Nanobody design against an HTH hxlR-type domain-containing protein

The target is an HTH hxlR-type domain-containing protein, with this sequence: MQTDVNKERICPVAKTLSLIGGKWKGLLIYRLIDGKKRFNELQRMNPRISHRSLTLQLRELEASGLIKRTVYPVIPPKVEYELTELGQSMKPIIIAMYQWGRDYQDKESEGTASAKQTR

The starting nanobody, numbered sequentially along the chain: QVQLVESGGGLVQPGGRLRLSCAASGFTFSRAYMQWYRQSPGTERELVAAINGNGTPMDYGDSVKGRFTISRDNAKTTVYLEMNSLKPEDTATYYCSAITTKGTYWGRGTQVTVSS

A model of the two together, with the target as the first chain:
């Protein structure tokens, strides 16, 4: 087992978390599973994120190769974000997270359906 | 084996209505995120509508909002697209898509043609 010199790589789960972990990145990938979105659309879908934080999160997702940013040469300039092929490969993981989270929330509210999770 | 089979396409006049169906098998339908996409020749495939596993519509394409309605029947493992006030610009091949925990799957598509 080469875990010494060439095994400076981390656990694959930790690697995945380094790419999509934190409060916003997984959620932003979720908001992009249906296709292209503009910055203001993503902000409206996640109203608690600041403009500065959203800018940073999108920049980091772009740097990781999970999303691409397209600037259209129109007036005024149109900027859209969408999943790359690599980003699209995350869709099953994001849906699994959604399903697990919804099931967990349903158990917490036992007296009512978790209708408030529909966002 | 995952299967997605679209039906209900056809030729319709402007202002008309169609209802598309996508029959699904080979996965846990009630947990799958379901989508309709469309593509015209010479264009990129574009989102038409999306619905989560509990039956909540999640998104509509801007050009179809207010005219199209996505729904699902988990007992019949079928997703629907009700298309009203059809326009020539809606002419395309319509594809059903499923995002599951095992992968993303596509149907073969059904043709919708809106023409006088």
């Amino acid at each position: 087992m080469q875990t010494d010199v060439n095994k400076e790589r981390i656990c694959p789960v930790a690697k995945t978390l380094s790419l999509i972990g934190g409060k916003w990145k997984g959620l932003l990938i979720y908001r992009l599973i249906d296709g292209k979105k503009r910055f203001n659309e993503l902000q409206r879908m996640n109203p608690r994120i600041s403009h500065r934080s959203l800018t940073l999160q999108l920049r980091e997702l772009e740097a990781s190769g999970l999303i691409k940013r397209t600037v259209y040469p129109v007036i005024p300039p149109k900027v859209e974000y969408e999943l790359t092929e690599l980003g699209q490969s995350m869709k099953p993981i994001i849906i699994a997270m959604y399903q697990w989270g919804r099931d967990y929330q349903d158990k917490e509210s036992e007296g009512t359906a978790s209708a408030k999770q529909t966002r | 084996q995952v299967q997605l089979v679209e039906s209900g396409g056809g030729l319709v006049q402007p202002g008309g209505r169609l209802r598309l169906s996508c029959a699904a098998s080979g996965f846990t339908f009630s947990r799958a995120y379901m989508q309709w996409y469309r593509q015209s020749p010479g264009t990129e495939r574009e989102l038409v509508a999306a619905i989560n596993g509990n039956g909540t519509p999640m998104d509509y394409g801007d050009s179809v909002k207010g005219r199209f309605t996505i729904s699902r029947d988990n007992a019949k493992t079928t997703v629907y697209l009700e298309m009203n006030s059809l326009k020539p610009e809606d002419t395309a091949t319509y594809y059903c898509s499923a995002i599951t925990t095992k992968g993303t799957y596509w149907g073969r598509g059904t043709q919708v043609t809106v023409s006088s």

All structures and outcomes here are computed, not measured.

The first design combines R31P in CDR1 with T101V in CDR3, and its predicted binding outperforms the starting nanobody's. Proline keeps contact with target Q99 but gives up the arginine's backbone hydrogen bond there and its salt bridge to target D103. Valine reaches target I95 as well as A96, a plausible fit for a nonpolar patch of helix. Binder S30 also gains hydrogen bonds to target R102, while binder Y33 trades target I95 for Y30 and binder Q35 loses a bond to target I33. The credit can't be divided, and this becomes the incumbent.

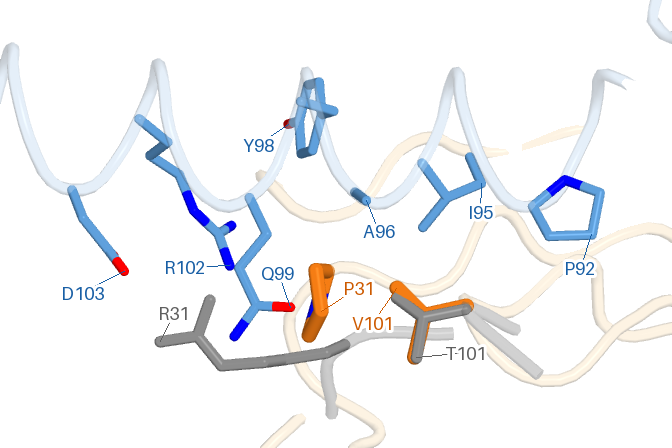
R31P and T101V near target I95, A96, Q99 and D103, with old side chains gray, new ones orange and target residues blue. Each close-up shows one of several predicted models, with close polar atoms joined by dashes; the text goes by what most predictions agree on, which may be fewer bonds.

Next come D59A in CDR2 and T104S in CDR3, which I'd call a predicted winner. Binder D59 had a salt bridge to target K37 but also sat against the like-charged target D34. Alanine removes both, and relief from repulsion may outweigh the lost bridge and binder Q35's lost hydrogen bond to D34. Binder position 104 only grazes target K91 either way. Both swaps carry forward.

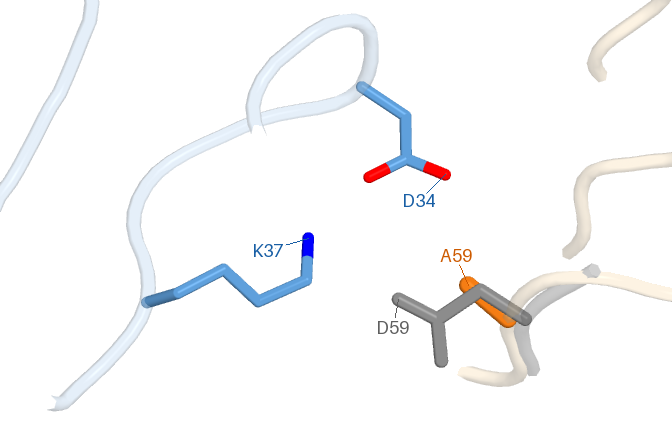
D59A beside target D34 and K37.

The short version for N52M with G53Y, both in CDR2: likely much worse binding. Methionine contacts target I95 and Y98, and tyrosine meets target Q99 and hydrogen-bonds to D103. However, target R102 loses its bonds to binder S30 and the position 53 backbone, and binder P31 leaves target Q99. The added bulk seems to displace a better arrangement.

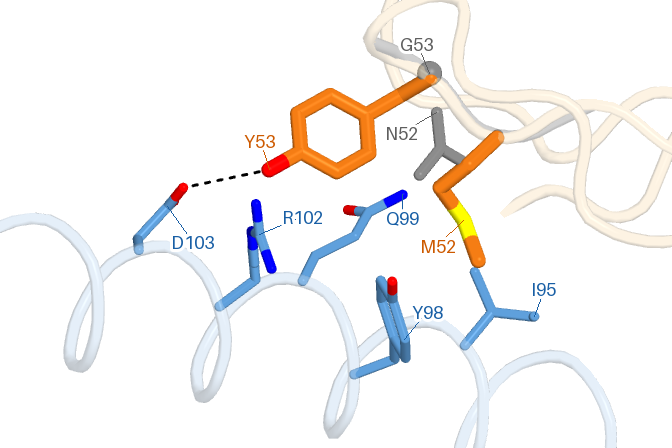
G53Y and N52M near target I95, Y98, Q99, R102 and D103, with the old binder laid onto the new pose.

Now for P31R with V101I. Predicted call: sharply reduced binding. The model can't place this variant reliably, so there are no new contacts to read. Arginine was workable at binder position 31 in the starting design, which makes me suspect isoleucine crowds target I95 and A96, though this pair doesn't prove it.

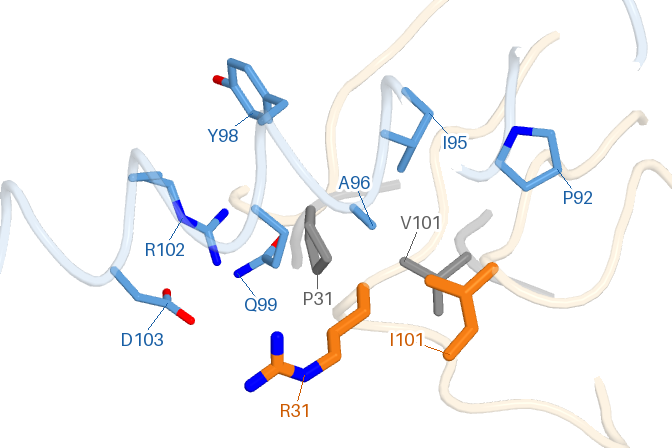
P31R and V101I near target I95, A96, Q99 and D103.

Under G53I and A59K, modelled binding is badly impaired, and no dependable complex emerges. Binder G53 bonds to target R102 through its backbone, and as with tyrosine, a large side chain may not fit there. Lysine could in principle pair with target D34, but it could also be repelled by target K37.

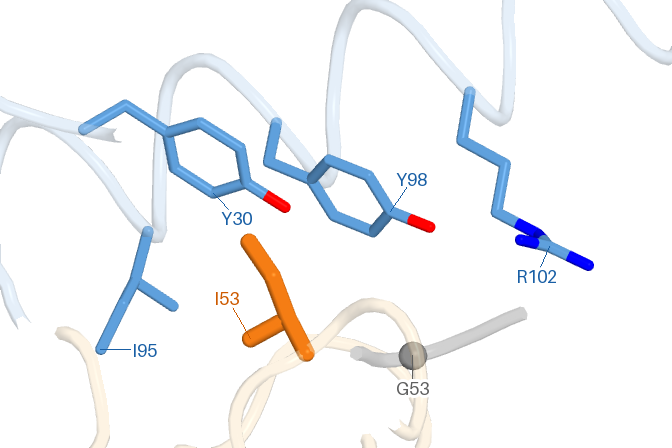
G53I near target Y30, I95, Y98 and R102.

The prediction for Y33K in CDR1 with A59P places it far below the incumbent, with the binding mode unresolved. Binder Y33 lies against target Y30, I33 and D34 and hydrogen-bonds to D34. Lysine offers a complementary charge but no flat ring, and proline at 59 may distort the binder's backbone.

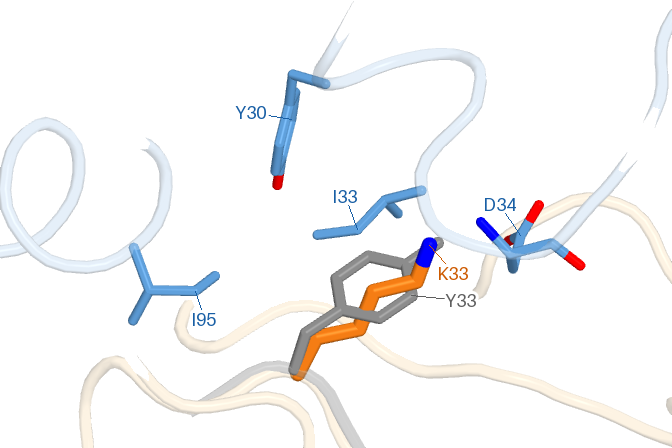
Y33K near target Y30, I33, D34 and I95, with the variant laid onto the earlier design's pose.

The S30I and I99Y variant is predicted to underperform the incumbent by a wide margin, and its placement is uncertain. Isoleucine at binder position 30 lacks the hydroxyl that bonds to target R102. In CDR3, binder I99 nestles among target I33, K91 and I95, where tyrosine may be too large.

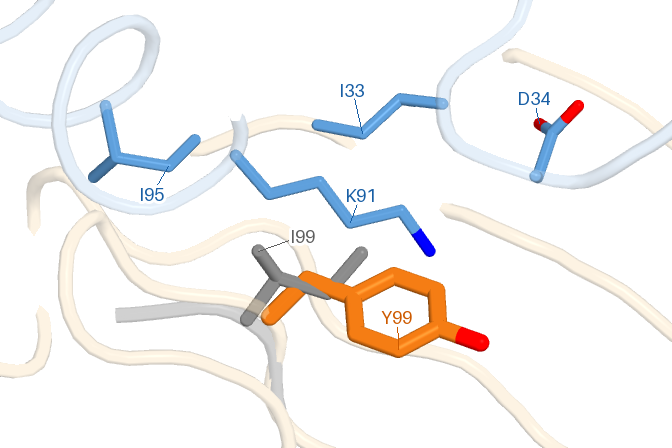
I99Y near target I33, D34, K91 and I95, with the variant laid onto the earlier design's pose.

I'd call T56Y in CDR2 with K102R in CDR3 a winner for predicted binding. Binder T56 had no consistent contact, whereas tyrosine rests against target R119, as aromatic rings often do with arginine. Binder M58 also reaches R119, and binder Q35 regains its hydrogen bond to target D34. Binder position 102 has no lasting contact before or after, so tyrosine is the likelier contributor. Both swaps enter the new incumbent.

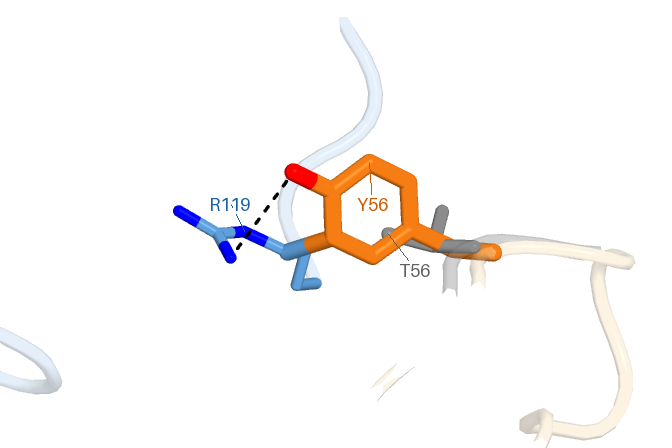
T56Y beside target R119.

The short version for N52D with I99A: likely a large loss of binding. The model offers no trustworthy complex. Alanine would leave a gap where binder I99 meets target I33, K91 and I95. Binder N52 only brushes target Y30, Y98 and R119, but a charge may be costly there if it is partly buried.

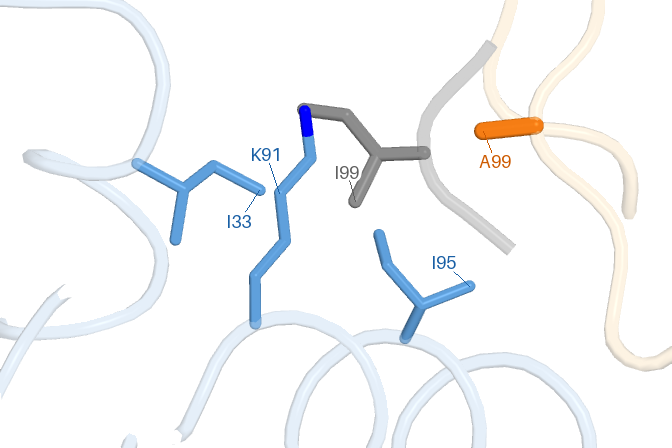
I99A near target I33, K91 and I95.

Next is Y33L with V101F. Predicted call: greatly reduced binding, with no settled arrangement on the target. Leucine can't supply the hydrogen bond from binder Y33 to target D34 and, like lysine, lacks the ring. Phenylalanine, like isoleucine before it, may overfill the space by target I95 and A96.

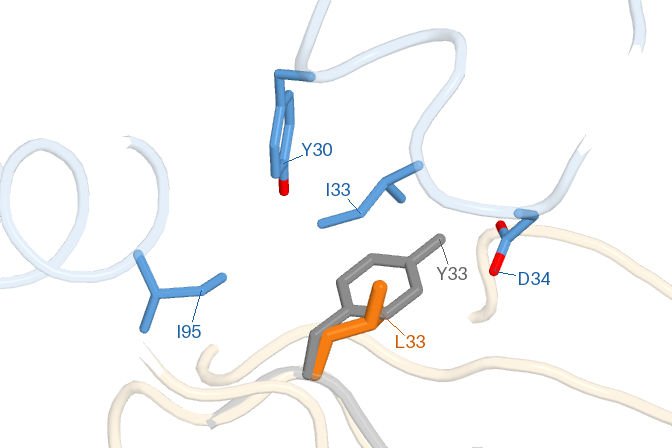
Y33L near target Y30, I33, D34 and I95, with the variant laid onto the earlier design's pose.

With N52F and Y56T, expected binding is severely impaired, and the geometry is left in doubt. Reverting binder position 56 removes the ring that met target R119, but earlier designs docked with threonine there. That points toward phenylalanine at 52, which may be too bulky beside target Y30 and Y98.

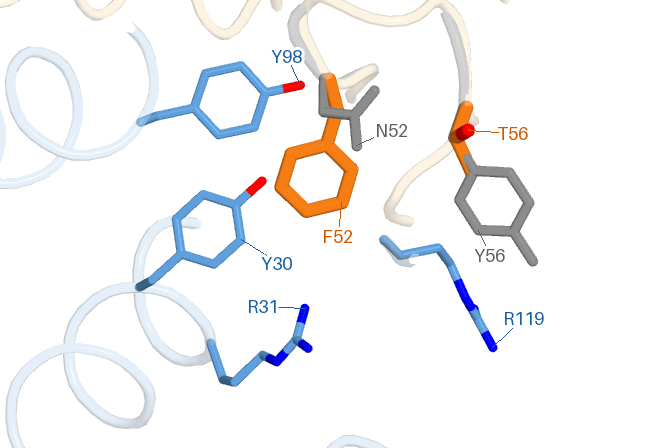
N52F and Y56T near target Y30, R31, Y98 and R119, with the variant laid onto the earlier design's pose.

The calculation puts A59T with T100I in CDR3 below the incumbent. Threonine gains contact and a hydrogen bond with target D34, while binder position 100 still just skims target P92 and I95. Binder Y33 picks up target I95, but binder V101 loses it, and binder M58 loses target R119. The new bond apparently doesn't make up for those shifts.

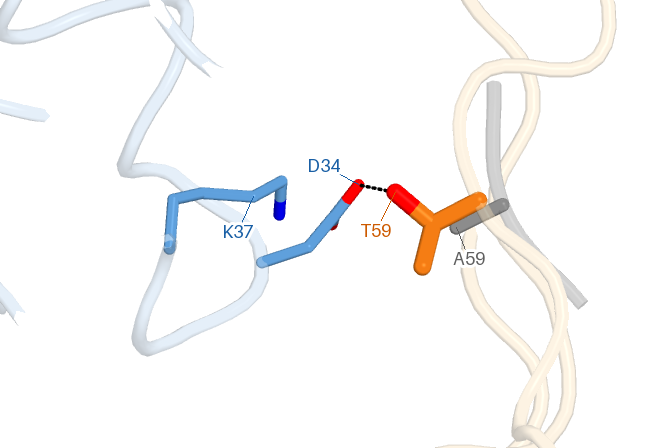
A59T beside target D34 and K37.

The I99V and G103N variant, with both swaps in CDR3, falls far short of the incumbent in predicted binding and can't be positioned with confidence. Valine is only one carbon smaller, but may not span target I33, K91 and I95. Binder G103 hardly meets target P92, so any harm from asparagine could come through loop shape.

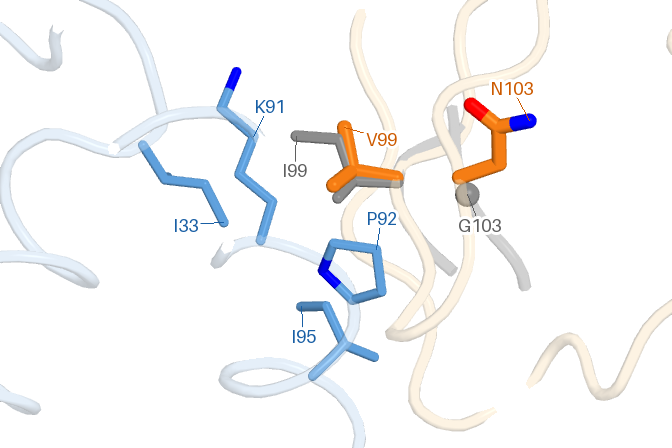
I99V and G103N near target I33, K91, P92 and I95, with the variant laid onto the earlier design's pose.

I'd call S30G with I99F a heavy loser for predicted binding. There is no reliable complex to inspect. Glycine removes the binder's side-chain bond to target R102. Phenylalanine keeps position 99 nonpolar, but the site by target I33, K91 and I95 may need isoleucine's particular shape.

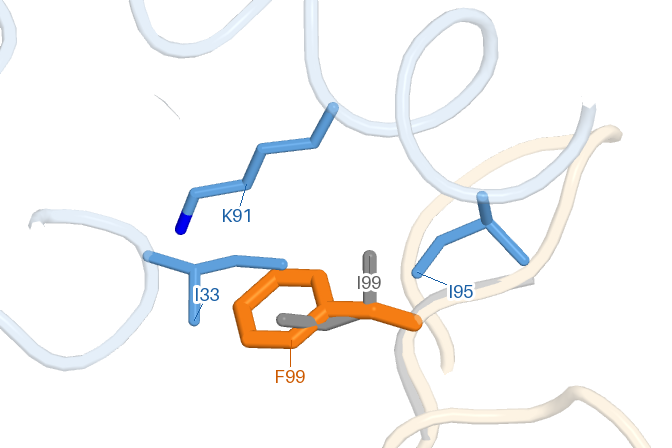
I99F near target I33, K91 and I95, with the variant laid onto the earlier design's pose.

The short version for T28N in CDR1 with Y56F: likely worse binding. Binder position 28 stays at the fringe of target Q99. Phenylalanine keeps the contact with target R119 and adds Q117 and T118, so the contacts don't explain the decline. The missing hydroxyl might matter, but so might the asparagine.

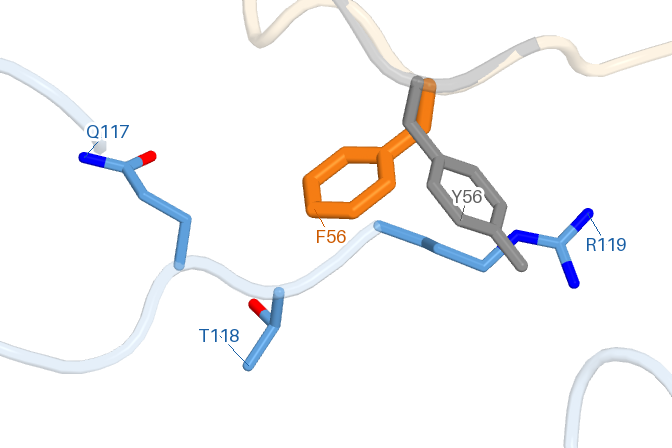
Y56F near target Q117, T118 and R119.

Then there is S30D with G103N. Predicted call: much weaker binding, with no credible docking. Aspartate might be expected to pair with target R102, but it may not reproduce the geometry of binder S30's hydrogen bonds. G103N, beside target P92, also appeared in an earlier poor design and could be responsible instead.

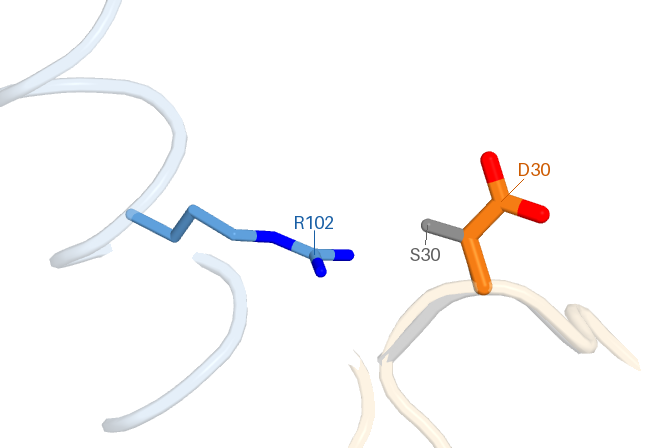
S30D near target R102, with the variant laid onto the earlier design's pose.

The best design overall carries R31P, T56Y, D59A, T101V, K102R and T104S. It is predicted to bind far better than the start, with a confidently modelled interface: QVQLVESGGGLVQPGGRLRLSCAASGFTFSPAYMQWYRQSPGTERELVAAINGNGYPMAYGDSVKGRFTISRDNAKTTVYLEMNSLKPEDTATYYCSAITVRGSYWGRGTQVTVSS

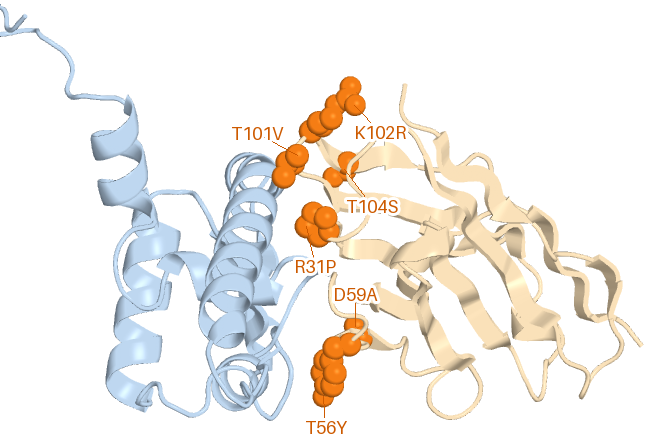
The whole final complex, with the target pale blue, the binder pale orange and side chains that differ from the start as orange spheres.

For this target, the predictions favor closely fitted nonpolar side chains in CDR3: isoleucine at binder 99 against target I33, K91 and I95, and valine at 101 against I95 and A96. Around target D34, they favor tyrosine at binder 33 for its ring and hydrogen bond, supported by binder Q35 and L47, with a small, neutral alanine at 59.

Target R102 is best served by hydrogen bonds from binder S30, the G53 backbone and N54, which also bonds to target Y98 and Q117. Binder P31 sits against target Q99, while binder Y56 and M58 cover target R119.

The predictions disfavor resizing binder 99, enlarging 53 or 101, adding bulk or charge at 52, and replacing S30, Y33 or G103. Every swap came paired with another, so these individual preferences are inferences. Extra contacts alone don't guarantee a better prediction, especially when they cost the existing ones with target R102 or R119.